# Variants of a minibinder against an SCP2 domain-containing protein

The target was an SCP2 domain-containing protein, possibly represented by a single domain. Its binding site was a largely hydrophobic surface formed by helices, with contributions from strands and loops.

Target sequence: MPAFLTEDWFATVEKLTAEAGDLNLPPALANLAINLVVTDASGNTELALDGGKIQKGLSSNAKTTLNMDAETLRKVFLEFDMAAAMQAFMTGKIKVQGDMSQLMALQTAKPSQEQKDLFKKVLEHTA

Starting 94-residue minibinder: SARRRAAAALGKTEEEEALLDPGADPEKKRAFLAQGERAHRTFRAVFPLIDLNPSLIHGDDNDPEGRRRVAALDRFYERFVAAFRFVIRELRAR

Here is the predicted structure of the unmutated complex.
Amino acid sequence: MPAFLTEDWFATVEKLTAEAGDLNLPPALANLAINLVVTDASGNTELALDGGKIQKGLSSNAKTTLNMDAETLRKVFLEFDMAAAMQAFMTGKIKVQGDMSQLMALQTAKPSQEQKDLFKKVLEHTA
Amino acid sequence: SARRRAAAALGKTEEEEALLDPGADPEKKRAFLAQGERAHRTFRAVFPLIDLNPSLIHGDDNDPEGRRRVAALDRFYERFVAAFRFVIRELRAR
Repeated sequence: MPAFLTEDWFATVEKLTAEAGDLNLPPALANLAINLVVTDASGNTELALDGGKIQKGLSSNAKTTLNMDAETLRKVFLEFDMAAAMQAFMTGKIKVQGDMSQLMALQTAKPSQEQKDLFKKVLEHTA
Repeated sequence: SARRRAAAALGKTEEEEALLDPGADPEKKRAFLAQGERAHRTFRAVFPLIDLNPSLIHGDDNDPEGRRRVAALDRFYERFVAAFRFVIRELRAR
């Protein structure tokens, strides 16, 4: 299994995403684009969530950028470690920049089964 | 106590919790409360994504693991909001 955020990991994500095809998303998720800038000791990794799909590199469609280190991204969003999440918010490890209005619209959105299945496969192939 | 629960929800130590006491250094107290306000704003912006994560990554709402994570997120949200409201009440009581 490729290590999280490596070139091999992005290649795997791209392959799984292509295999999934149409995700049949509700408009709030289909129109959402968020950039992530993820830092570690070796530098920054840029990626995006755009239309329900993970992509390497920033998306020109995104009006919102999240900044965090790789450990924080893994613990909060992959491992769902709520103690780590609390500390991340309290110590400023997660920064949000830009227009937040699209994020607020997600409160009533529900992902499609196709999107859930894709992200489950991505998690299963992540080290 | 509500103060202890708020400090714990905001990830504060016992020393930082004491900054809410009337005799505490006003500058350190203001910095502590400002940090709580910034954390609350960031949390509110990101929480919709965190709230979706069990559904996006673990797939099925009927999965016992997924249900546990949703419940944990609900408890996390409630504690964090309660802590923030406590901090705001302390600022206004000045």

All structures and changes in binding were predicted computationally, with no laboratory measurement. Each step mutated the parent sequence, meaning the best binder up to that point.

## The methionine patch and the strand edge

Step 1 combined A9->I and Q35->D, and its predicted effect was, in a word, neutral. Position 9, in binder helix 1, only grazed target M86 and M90 with either side chain. In binder helix 3, D35 lost the hydrogen bond that Q35 had made to the target M90 backbone. The pose shifted, with contacts gained and lost elsewhere, and neither mutation was kept.

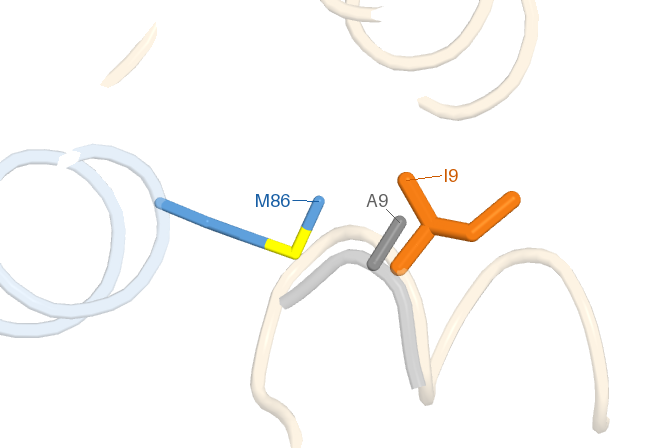
Binder A9->I near target M86, with the old side chain in gray, the new one in orange and the target in blue. Each close-up shows one of several predicted models, with close polar atoms joined by dashes; the text goes by what most predictions agree on, which may be fewer bonds.

In step 2, predicted binding by the A9->M variant resembled that of the parent sequence. Even the longer methionine made only marginal contact with target M86, so alanine stayed.

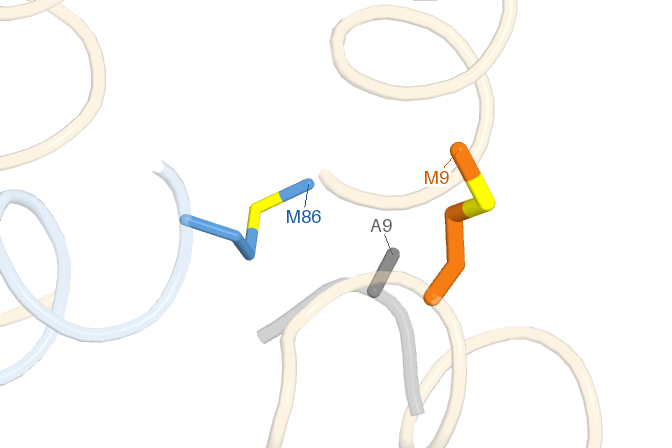
Binder A9->M near target M86.

Step 3, A45->F in helix 3, was predicted to make the binder neither tighter nor looser. Alanine had rested against target V96 and M100, whereas the ring met M100, L103 and M104. Binder V46 and I50 lost contact with target F77, among other changes, so gains and losses may have cancelled. The mutation was dropped.

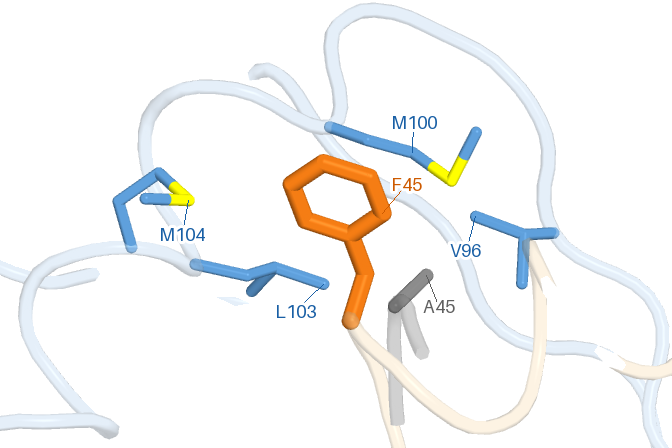
Binder A45->F with target V96, M100, L103 and M104.

## The target loops and the flanking binder helix

After step 4, P54->F, computed binding was better than that of the parent sequence. Both residues lay against F80 in a target loop. Nearby, binder L52 gained target L29, and binder L49 and N53 gained target F77, while some other contacts lapsed. Proline lacks the backbone hydrogen that bonds a helix together, so removing it may have let helix 3 settle more favorably. F54 was carried forward.

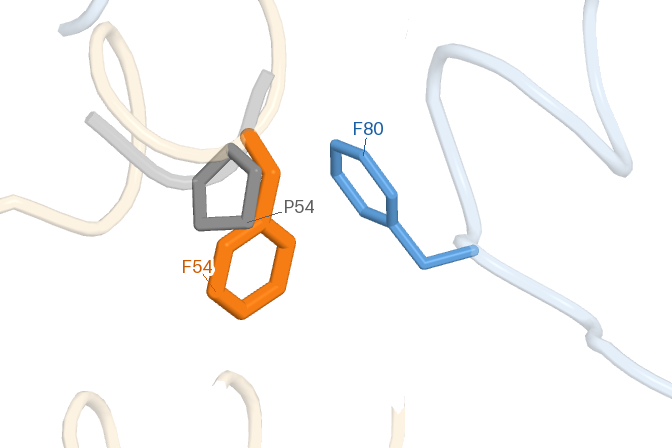
Binder P54->F beside target F80.

Step 5, L56->M, was best summed up as neutral in the predictions. Methionine preserved leucine's contacts with target P111, Q115 and F119 but not K116. These similarly sized nonpolar side chains appeared interchangeable, and leucine remained.

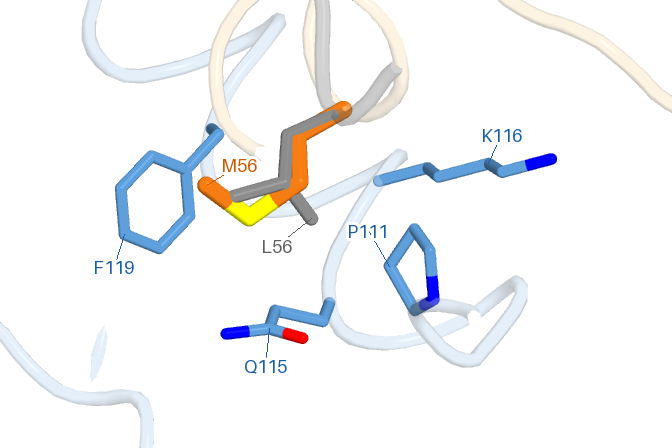
Binder L56->M with target P111, Q115, K116 and F119.

Step 6 paired K12->L with S55->V, and the variant's predicted binding far surpassed that of the parent sequence. Serine had only skimmed target P111 and K116, whereas valine sat against the nonpolar ring of P111. Position 12, in a binder loop, remained at the fringe of target M90. Binder F32 gained target M90 and binder F84 gained target M86 and M90, while binder F76 lost target M86. Better hydrophobic packing in either region could explain the gain, but neither mutation was tested alone. Both were carried forward.

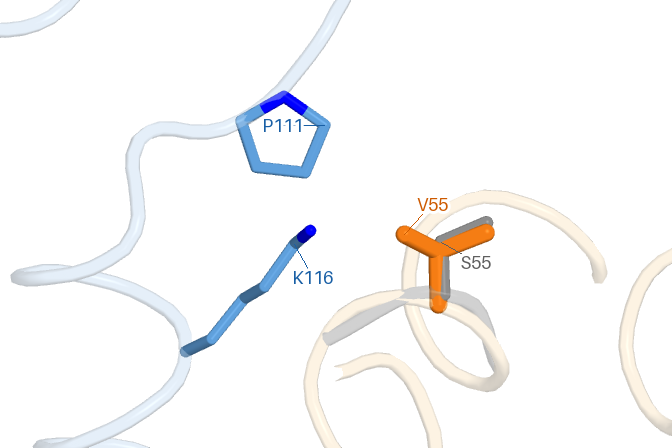
Binder S55->V with target P111 and K116.

Step 7, F80->S in binder helix 4, was predicted to give a tighter binder. The phenylalanine had pressed against target M82 and M86, while serine hardly reached M86. Binder V46 gained target I94, and binder G59 and D60 lost polar interactions with target K120. These contacts did not readily explain the improvement. S80 joined the parent sequence.

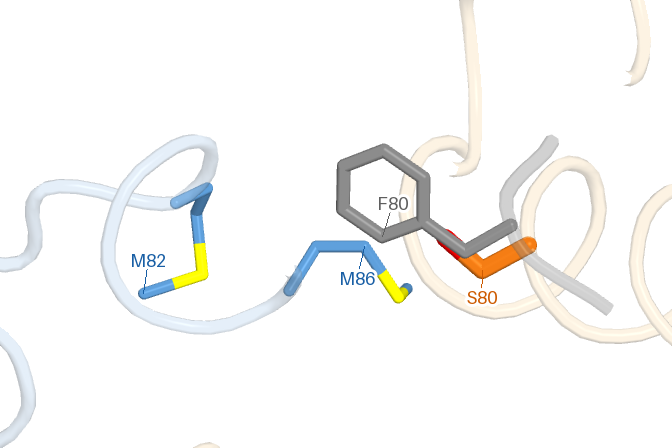
Binder F80->S with target M82 and M86.

## The contact face of binder helix 3

With F54->V in step 8, modelled binding was on par with that of the parent sequence. Valine largely gave up the contact with target F80, while binder I50 gained target M82 and binder I57 gained target F119 and K120. This suggested that step 4 owed more to removing proline than to adding an aromatic ring. F54 was retained.

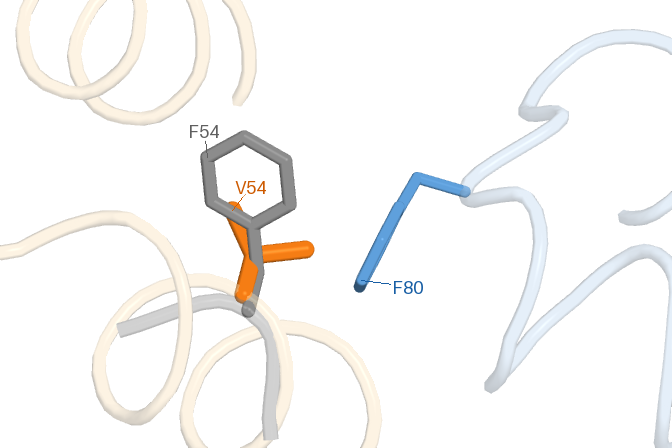
Binder F54->V beside target F80.

For step 9, P48->V, the computed verdict was neutral. Valine met the same target residues as proline, L103, L106 and Q107, while neighboring contacts rearranged. Replacing a helical proline was thus not a general benefit, and P48 stayed.

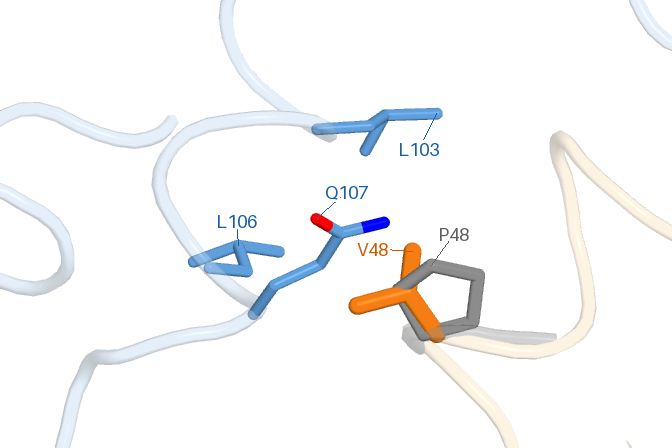
Binder P48->V with target L103, L106 and Q107.

In step 10, the F43->H variant was expected to bind much like the parent sequence. Histidine maintained the packing against target M86 and F89, suggesting that a more polar ring could serve here. It was not adopted.

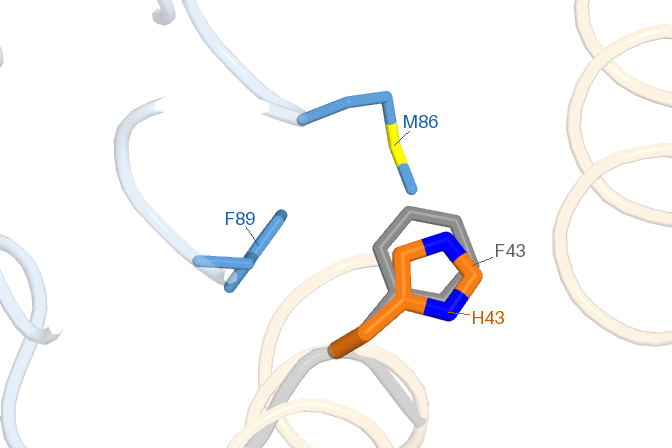
Binder F43->H with target M86 and F89.

## The rim and center of the site

Step 11, A9->V, neither tightened nor loosened predicted binding and was set aside. Like alanine, valine scarcely touched target M86. Together with the isoleucine and methionine variants, this suggested that position 9 lay too far out to contribute.

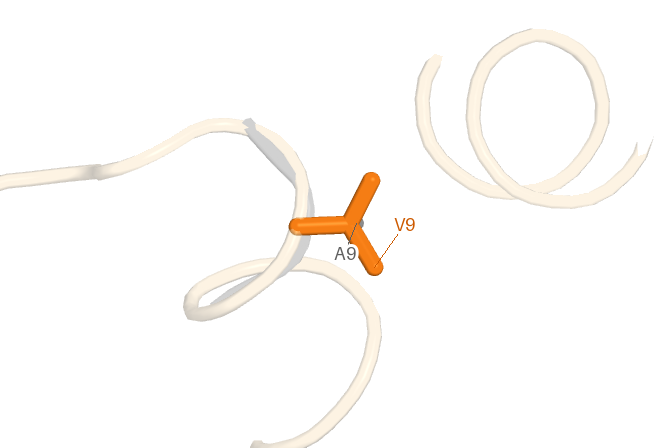
Binder A9->V, with no target residue close enough to be drawn.

Step 12 introduced L56->Y and F76->W, after which computed binding was worse than that of the parent sequence. Tyrosine kept target P111, Q115 and F119 and added a hydrogen bond to Q115, but lost K116. Tryptophan, in binder helix 4, reached target M86 as well as M82, while binder V46 lost target I94. The extra bulk may have disturbed the fit, although the decline could not be assigned to either mutation. Both were discarded.

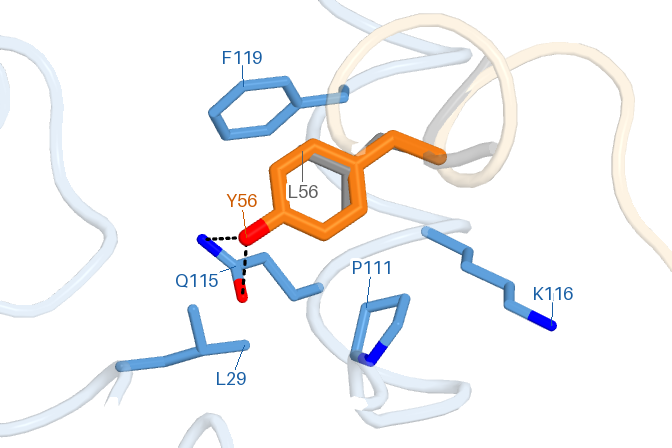
Binder L56->Y with target L29, P111, Q115, K116 and F119.

Step 13, Q35->R, came out neutral in the predictions. Like glutamine, arginine hydrogen-bonded to the target M90 backbone, and its charge offered no evident advantage. Q35 remained.

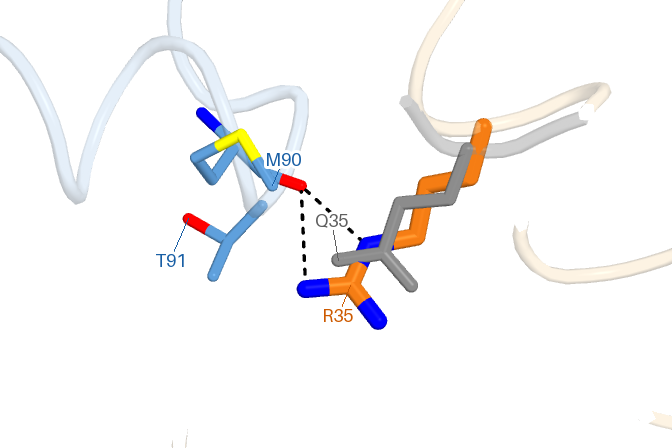
Binder Q35->R with target M90 and T91.

In step 14, modelled binding by the I57->Y variant roughly matched that of the parent sequence. Tyrosine kept target F80 and L123 and extended to F119, while binder I50 gained target M82 and binder V46 lost target I94. The site seemed to accommodate the ring without rewarding it, and isoleucine stayed.

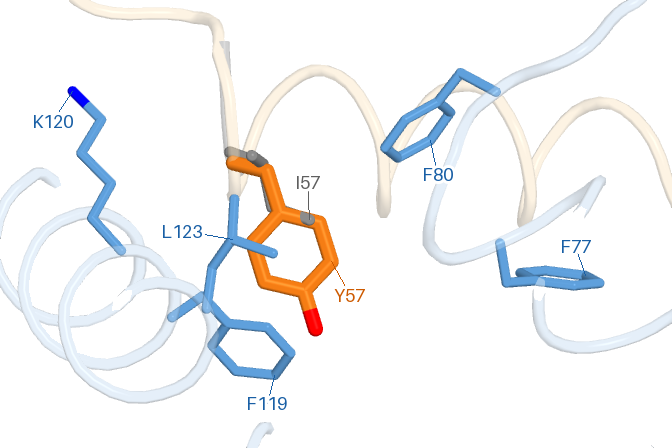
Binder I57->Y with target F77, F80, F119, K120 and L123.

Step 15, G36->V in helix 3, was predicted to leave binding no stronger or weaker. Glycine had no consistent target contact and valine merely brushed target M90, probably burying too little surface to matter. The mutation was not kept.

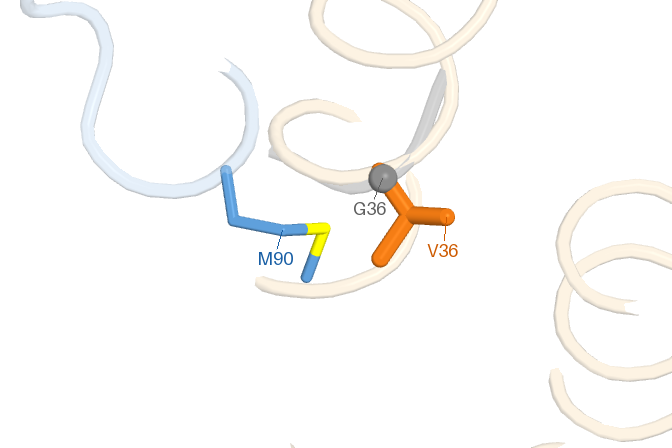
Binder G36->V near target M90.

Step 16 combined L49->R and F54->D, and predicted binding was far worse than that of the parent sequence. Binder L49 had nestled among target I34, F77 and L106, and binder F54 against target F80. The variant could not be placed reliably on the target, leaving its contacts unknown. Burying charge against nonpolar residues is costly and was a plausible cause, though the share of each mutation was unresolved. Both were rejected.

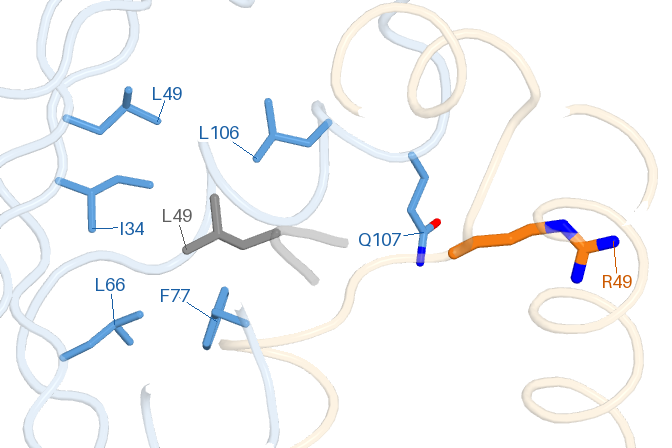
Binder L49->R, laid onto the parent sequence's pose, with target I34, L49, L66, F77, L106 and Q107.

## The interface as a whole

The best design overall came from step 7 and carried K12->L, P54->F, S55->V and F80->S. Its interface was modelled with confidence, and its predicted binding was far better than that of the start.

Final sequence: SARRRAAAALGLTEEEEALLDPGADPEKKRAFLAQGERAHRTFRAVFPLIDLNFVLIHGDDNDPEGRRRVAALDRFYERSVAAFRFVIRELRAR

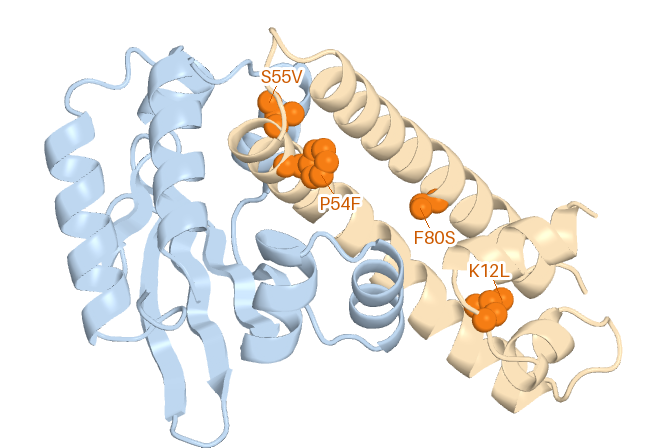
The final complex, with the target in pale blue, the binder in pale orange and side chains that differ from the start as orange spheres.

The predictions favored a binder that laid a long hydrophobic helix face across the site. Binder V46, L49 and I50 formed its center, covering target I34, L66, V76, F77, F89, I94 and L106. Binder L52, V55 and L56 gathered around target P111, and binder N53, F54, I57 and H58 around target F80. Binder L10, F32, A39, F43, L73, F76 and F84 covered target M82, M86 and M90. Polar links included binder Q35 to the target M90 backbone and a salt bridge from binder D61 to target K110.

On the binder, the predictions favored phenylalanine or valine over proline at 54, leucine at 12 together with valine at 55, and small, polar serine over phenylalanine at 80. Leucine and methionine served about equally at 56, and added bulk at 9, 36, 45 or 57 brought no predicted benefit. The combinations to avoid were larger aromatics at 56 and 76 and, above all, charged residues at 49 and 54.